Scientist: The target is tropinone reductase I from Mesangiospermae: MAELREKWSLKGTTALVTGGSKGIGYAIVEELANFGARVYTCSRNENELQECLDIWRKKGLKVEGSVCDLLSRTEREKLMKTIEDVFDGKLNILVNNAGVAIHKEAKDFTKQDYNIIMGTNFEAAYHLSQIAYPLLKASQNGNVIFVSSIAGFSALPSLSLYSASKGAINQMTKNLACEWAKDNIRVNSVAPAVILTPQIETAIKV

The starting nanobody, numbered sequentially like the target, is: QVQLVESGGGLVQAEGSLRLSCLVSGDIFSNFTIGWYRQAPGKQREFVARINVFDEIKYADSVRGRFTISKDNSKKTLYLQMGSLQPEDTAVYYCRLFNGGEYWGQGTQVTVSS

The two are predicted to dock like this:
């Protein structure tokens, strides 16, 4: 992931990054925009999102965004309709970054914990990719990135539902990559290490 | 809570001009792409123009060169300057905020007589 800003350009490229107001998502938004992409992001926290948008605007970065509760199917649909409208029917890059982790022993997880984790980490990512497909295809150079985790490959304490959700992401990545190759849509995942902030900043900045 | 109020419509002769305004209540005007749509009798609502938070503008092909969109963040107002109006421009004109959902005004009637 070492890219020199002077040698690479994403000018003319459109991107949607979910969960872009904190952590890995923030770093992904900023780096894509630094390379010249137009980026749209979303978050559940309106104040946090507006602070990020103000910072990026002052840096001259082309980032827009809105509030979206990714647990809501209706809000995901409205988000993608906005993306279609503001990006003129074409989306080059979809980054499914939004996710949550809840730490409990397996015996203590509730149905609500299950719904939050699986709804956010898997269902939202899958559904957004489905409804983005026409826009990704129209770009003729579509890319879908799922932000997974090492927890999707390794047993980590207290993370059984989170790990399961990331394991599901890993399999979905493989299936969509095969299915969408015919439409020039690449599908990949990134599995950040446990200490994500220093790791992702190093991987993105180069 | 958020309201969009269009004004400035009316009856005008062909080749005439009108200026539409859309006042947005609330503190969210400067945070979103905003634009104009129109709906002629018996037809579906269609895109006219939009301006994003970076002042980048898009027009429908049918109005390019005749209409000018602009905004004033301090007045929380979106404008559409319509020139060289033709009978085919007759429609109800709507203001829209692109905020991940759909916020629409109630519309203002523009009628262009032949």

Colleague: All structures and binding effects here are computed rather than measured.

Scientist: What's your best estimate for the first trial, with the binder swaps N31D and R96Y?

Colleague: Binding weakens, by this estimate, and no reliable pose emerges. N31 in CDR1 hydrogen-bonds to the target's Q50, and R96 in CDR3 forms a salt bridge with the target's D85. Tyrosine cannot replace that positive charge, though either swap could be responsible.

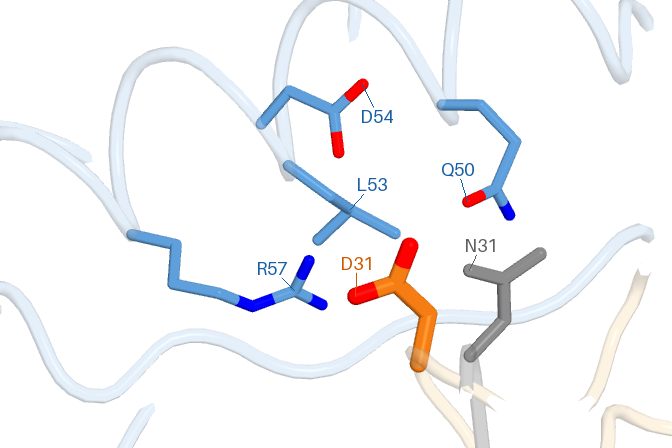
N31D overlaid on the earlier pose near target Q50, L53, D54 and R57, with the old side chain gray, the new one orange and target residues blue. In every panel, a dashed line is a polar contact in that particular model; the text counts only contacts that most of the models share.

Scientist: Is binding enhanced by F32S?

Colleague: No, predicted binding is diminished, and the placement becomes uncertain. This CDR1 ring rests against S66 on a target strand, and serine is probably too small to cover that surface.

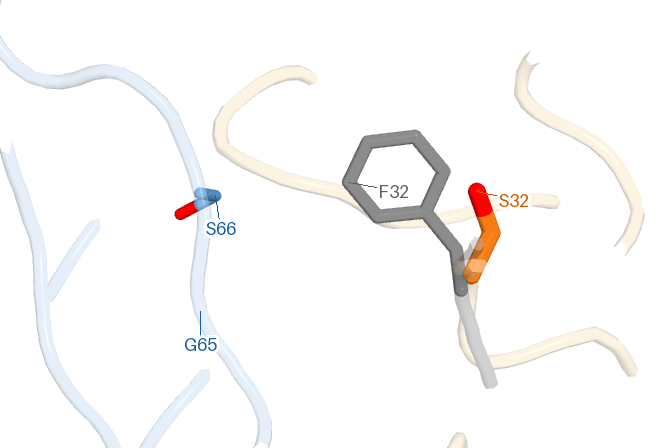
F32S overlaid on the earlier pose beside target G65 and S66.

Scientist: Do F98V and G100A together strengthen the binder's hold?

Colleague: No, modelled binding gets weaker, without a dependable pose. In CDR3, F98 lies against the target's helical D85 and V86, while the G100 backbone hydrogen-bonds to its T82. Valine may lack the reach, or alanine may constrain the loop.

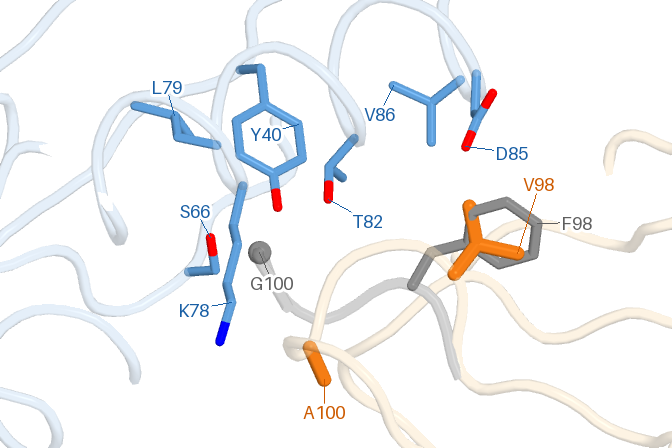
F98V and G100A overlaid on the earlier pose near target T82, D85 and V86.

Scientist: Any binding benefit from F54H with N99L?

Colleague: None. The pair is a predicted liability, with no trustworthy pose. F54 in CDR2 packs against the target's L61 and K62, while N99 in CDR3 only grazes its Y40 and S66. The smaller, more polar histidine might pack less well, but its effect isn't isolated.

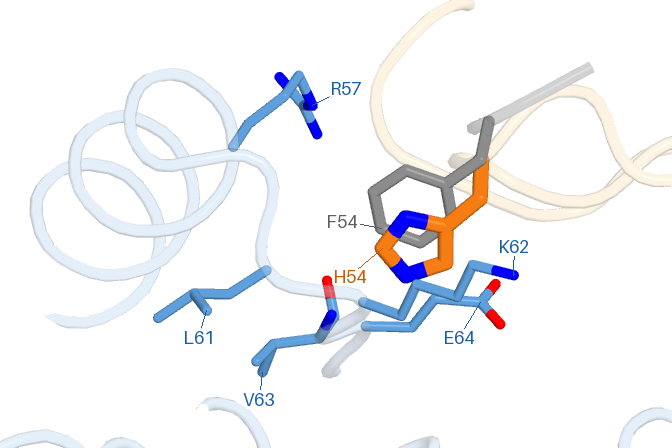
F54H overlaid on the earlier pose near target L61 and K62.

Scientist: Does N99R disrupt association with the target?

Colleague: No, predicted association is about the same. Arginine reaches the target's E46 for a salt bridge, but binder F32 loses its packing on S66 and G100 its hydrogen bond to T82. Gain and losses seem to cancel, so the working design is still the starting one.

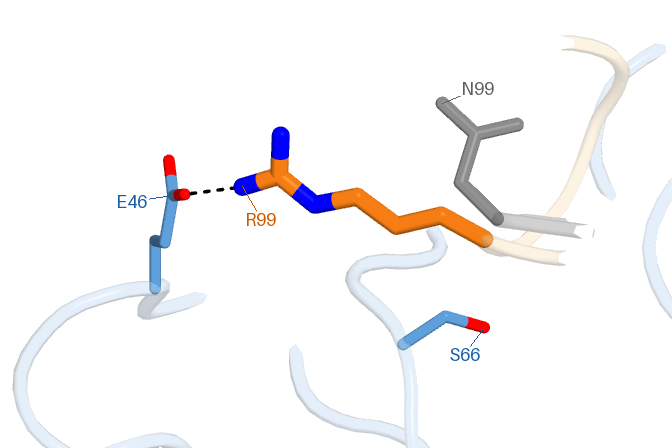
N99R with target E46 and S66.

Scientist: Would you estimate that R50K with N52H strengthens, weakens or preserves binding?

Colleague: Weakens, by this estimate, leaving the pose unresolved. In CDR2, R50 touches the target's V86, hydrogen-bonds to its backbone and pairs with D88, whereas N52 just brushes the target's R38 and E64. Lysine keeps the charge but lacks arginine's broad hydrogen-bonding head. That could matter, as could histidine's bulk.

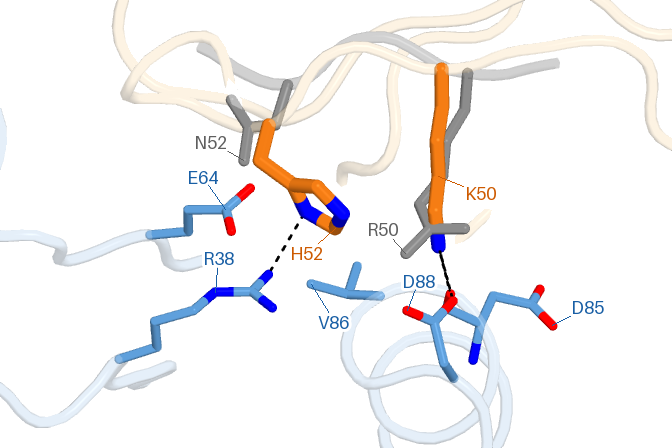
R50K and N52H with target R38, E64, V86 and D88.

Scientist: Is binding enhanced in the V53S variant?

Colleague: Yes, greatly enhanced in the prediction. Valine at this CDR2 position merely packs against E64 on a target strand. Serine keeps that contact and adds hydrogen bonds through both backbone and side chain, while binder F32 gains packing on the target's Q50. A small hydroxyl appears to suit the carboxylate much better than a greasy group. This becomes the working design.

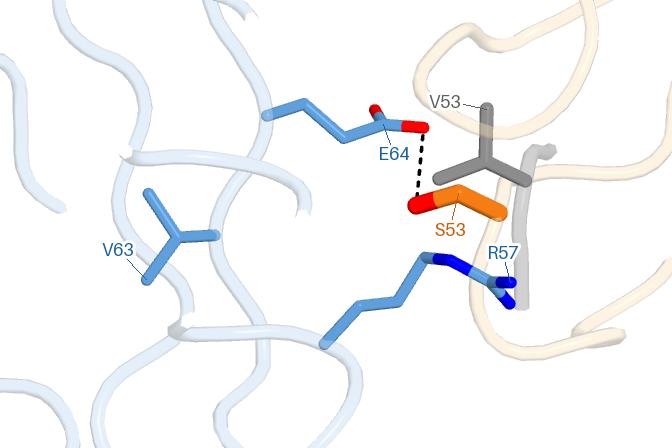
V53S with target R57, V63 and E64.

Scientist: Does adding F54L and G100S strengthen the hold?

Colleague: No, computed binding gets much weaker, with no convincing pose. In the working design, F54 spreads across the target's R38, K62, V63 and E64, and the G100 backbone bonds to its S66. Leucine lacks a flat face for those long side chains, though serine may share the blame.

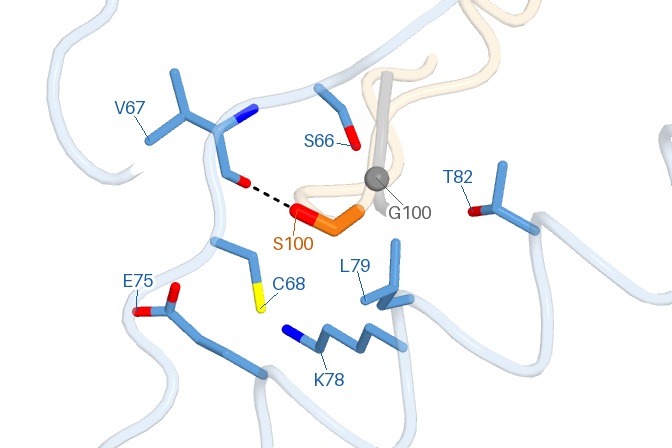
G100S with target S66, K78, L79 and T82.

Scientist: Any benefit from G100M with G101L in CDR3?

Colleague: None, they're a predicted liability. Methionine trades the backbone bond to the target's S66 for packing on S66, C68, E75, K78 and L79. G101 skimmed the target's K78 and T82, but leucine finds no lasting partner, and binder F32 leaves Q50. Perhaps losing both glycines strains the loop more than the packing repays.

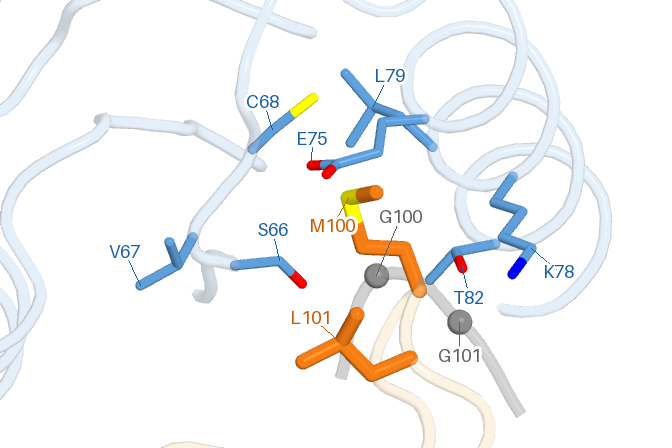
G100M and G101L with target S66, C68, E75, K78 and L79.

Scientist: Do T33S and F54Y disrupt association?

Colleague: No, association is predicted to improve. In CDR1, serine keeps both of threonine's hydrogen bonds to the target's E64, giving up the packing on V86. Tyrosine still lies across the target's R38, K62 and E64, loses V63, and adds a hydrogen bond to R38. That bond may help, but neither swap is tested alone. Both enter the working design.

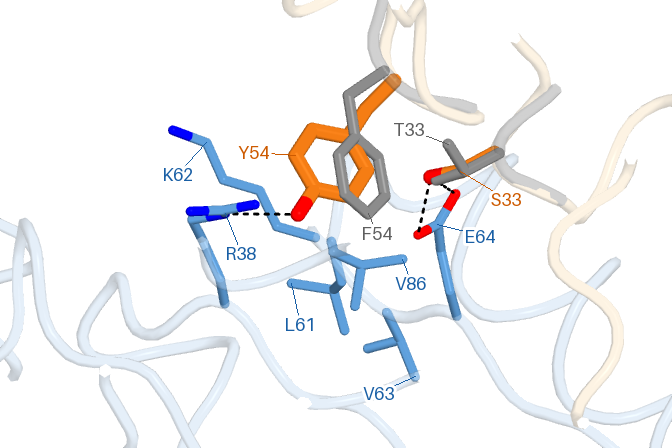
T33S and F54Y with target R38, K62, E64 and V86.

Scientist: What's your estimate for N31K?

Colleague: It weakens binding, by this estimate. N31 now hydrogen-bonds to Q50, D54 and R57 along a target helix and touches L53. Lysine only leans on Q50, although binder F32 regains S66. Asparagine's amide both donates and accepts hydrogen bonds, which probably suits this mix of charges.

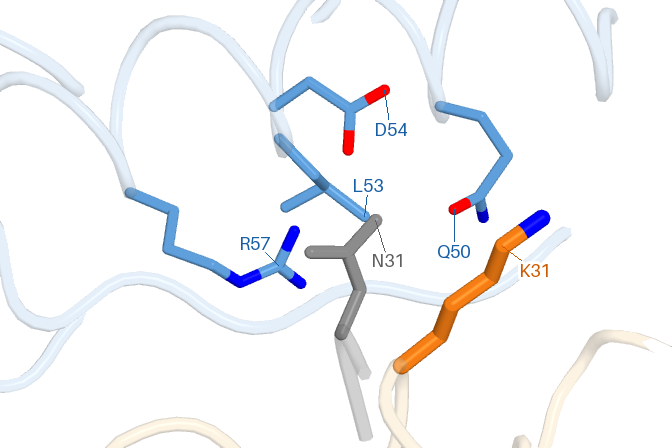
N31K with target Q50, L53, D54 and R57.

Scientist: Is binding enhanced by K58Y?

Colleague: No, it's sharply diminished in the model, and no clear pose remains. K58 in CDR2 lies against D88 in a target loop and forms a salt bridge with it. Neutral tyrosine cannot, which suggests the charge matters.

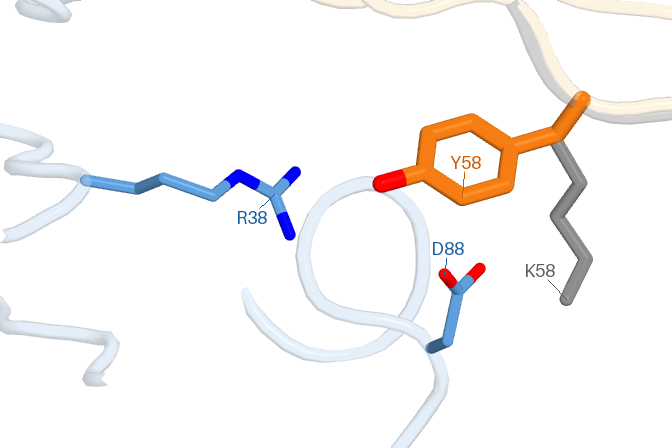
K58Y overlaid on the earlier pose near target R38 and D88.

Scientist: Do F98L and N99Y tighten the binder's grip?

Colleague: No, predicted binding gets much weaker. Leucine hardly reaches the target's D85 and V86, where phenylalanine packed. Tyrosine turns a glancing contact into a hydrogen bond to the target's E46 and packing on S66, and binder F32 picks up L53 and G65. I suspect the missing ring at 98 outweighs these gains, though the swaps come together.

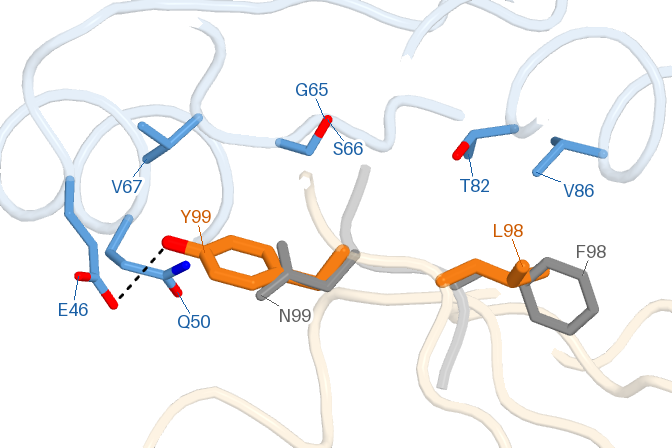
F98L and N99Y with target E46, S66, T82 and V86.

Scientist: Any benefit from F98W?

Colleague: None. It's a large predicted liability, with no credible pose. Tryptophan is aromatic too, but may be too bulky for phenylalanine's place against the target's D85 and V86. With the valine and leucine variants, this suggests a narrow preference for size and shape.

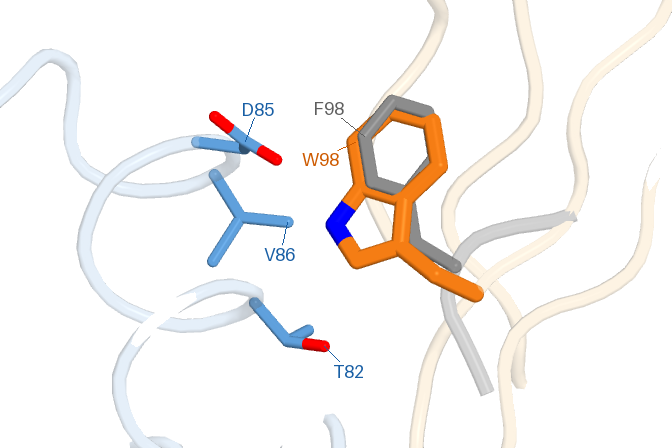
F98W overlaid on the earlier pose near target T82, D85 and V86.

Scientist: Does Y54D disrupt association?

Colleague: Yes, severely in the prediction, and the binder finds no settled placement. Aspartate might seem a match for the target's R38 and K62, but it removes the ring lying across them and brings negative charge near the target's E64. Aromatic packing seems more valuable here.

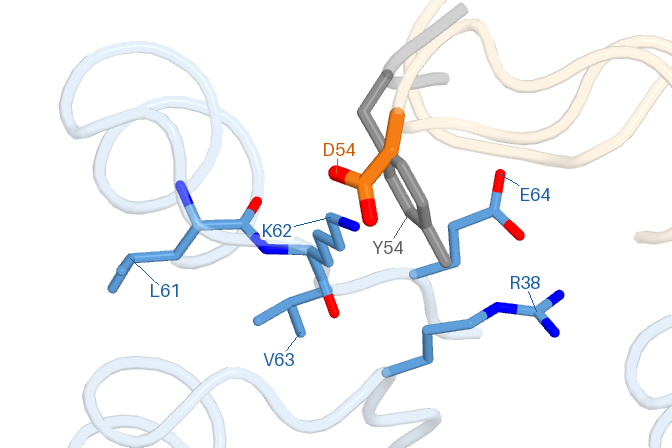
Y54D overlaid on the earlier pose near target R38, K62 and E64.

Scientist: By your estimate, does G100R strengthen, weaken or preserve binding?

Colleague: It weakens it greatly, by this estimate. G100 now makes only faint contacts, while arginine packs on the target's V67 and pairs with E75. Binder F32 and N52 gain packing too. But binder R50 loses its salt bridge to D88, and S53 its side-chain bond and packing with E64. The new bridge apparently shifts the binder off more valuable contacts.

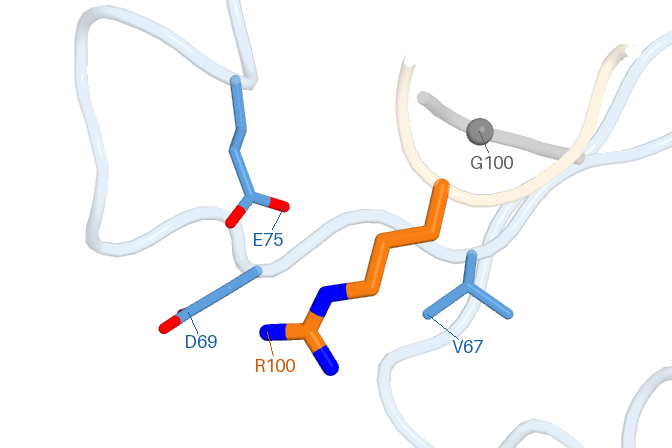
G100R with target V67, D69 and E75, the old binder overlaid on the new pose.

Scientist: Is binding enhanced by N52T with G100V?

Colleague: Yes, enhanced, as modelled. Threonine, like asparagine, scarcely meets the target's R38 and E64. Valine packs on the target's S66, K78 and L79, with a backbone hydrogen bond to S66. Binder S30 also gains packing on R57, and N99 a backbone bond to T82. A compact side chain plausibly fills the space between target strand and helix, though threonine could contribute indirectly. Both swaps join the working design.

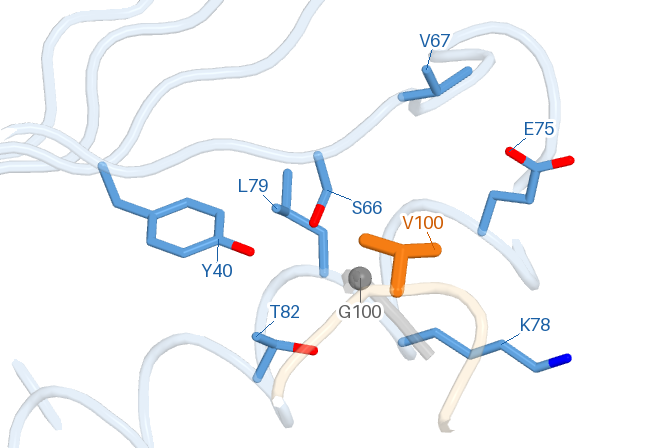
G100V with target S66, K78, L79 and T82.

Scientist: Which design is best overall?

Colleague: That one, carrying T33S, N52T, V53S, F54Y and G100V. It has a confidently modelled interface and is predicted to bind far better than the start: QVQLVESGGGLVQAEGSLRLSCLVSGDIFSNFSIGWYRQAPGKQREFVARITSYDEIKYADSVRGRFTISKDNSKKTLYLQMGSLQPEDTAVYYCRLFNVGEYWGQGTQVTVSS

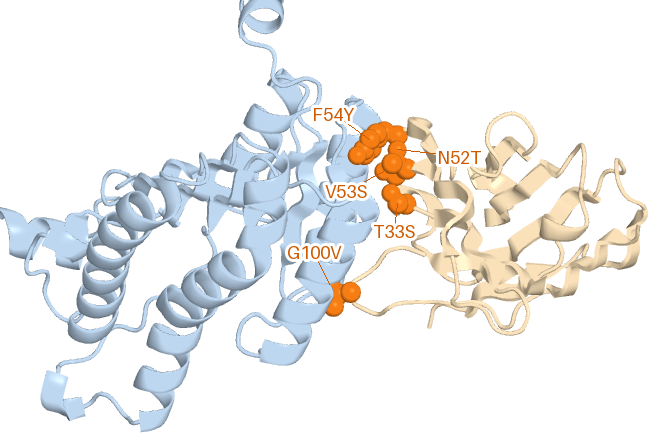
The final complex, target pale blue and binder pale orange, with side chains changed from the start as orange spheres.

Scientist: So what does this target want from a binder?

Colleague: The predictions favor small hydroxyl side chains at binder positions 33 and 53, hydrogen-bonding to the target's E64. The clearest single gain comes from serine at 53. They favor asparagine at 31 against the target helix bearing Q50, D54 and R57, with phenylalanine kept at 32. Position 54 suits an aromatic ring, with tyrosine also bonding to the target's R38 and neighboring binder E56 pairing with R38 and K62.

The target's acidic D85 and D88 are met by positive charges, R96 for the former and R50 and K58 for the latter. Phenylalanine fits best at 98 against D85 and V86, and compact valine appears to suit 100, beside the target's K78 and L79.

The predictions discourage stripping the rings at 32 and 54, resizing 98, putting lysine at 31 or removing the charge at 58. They also give no reward for long side chains at 99 or 100 whose new salt bridges cost established contacts.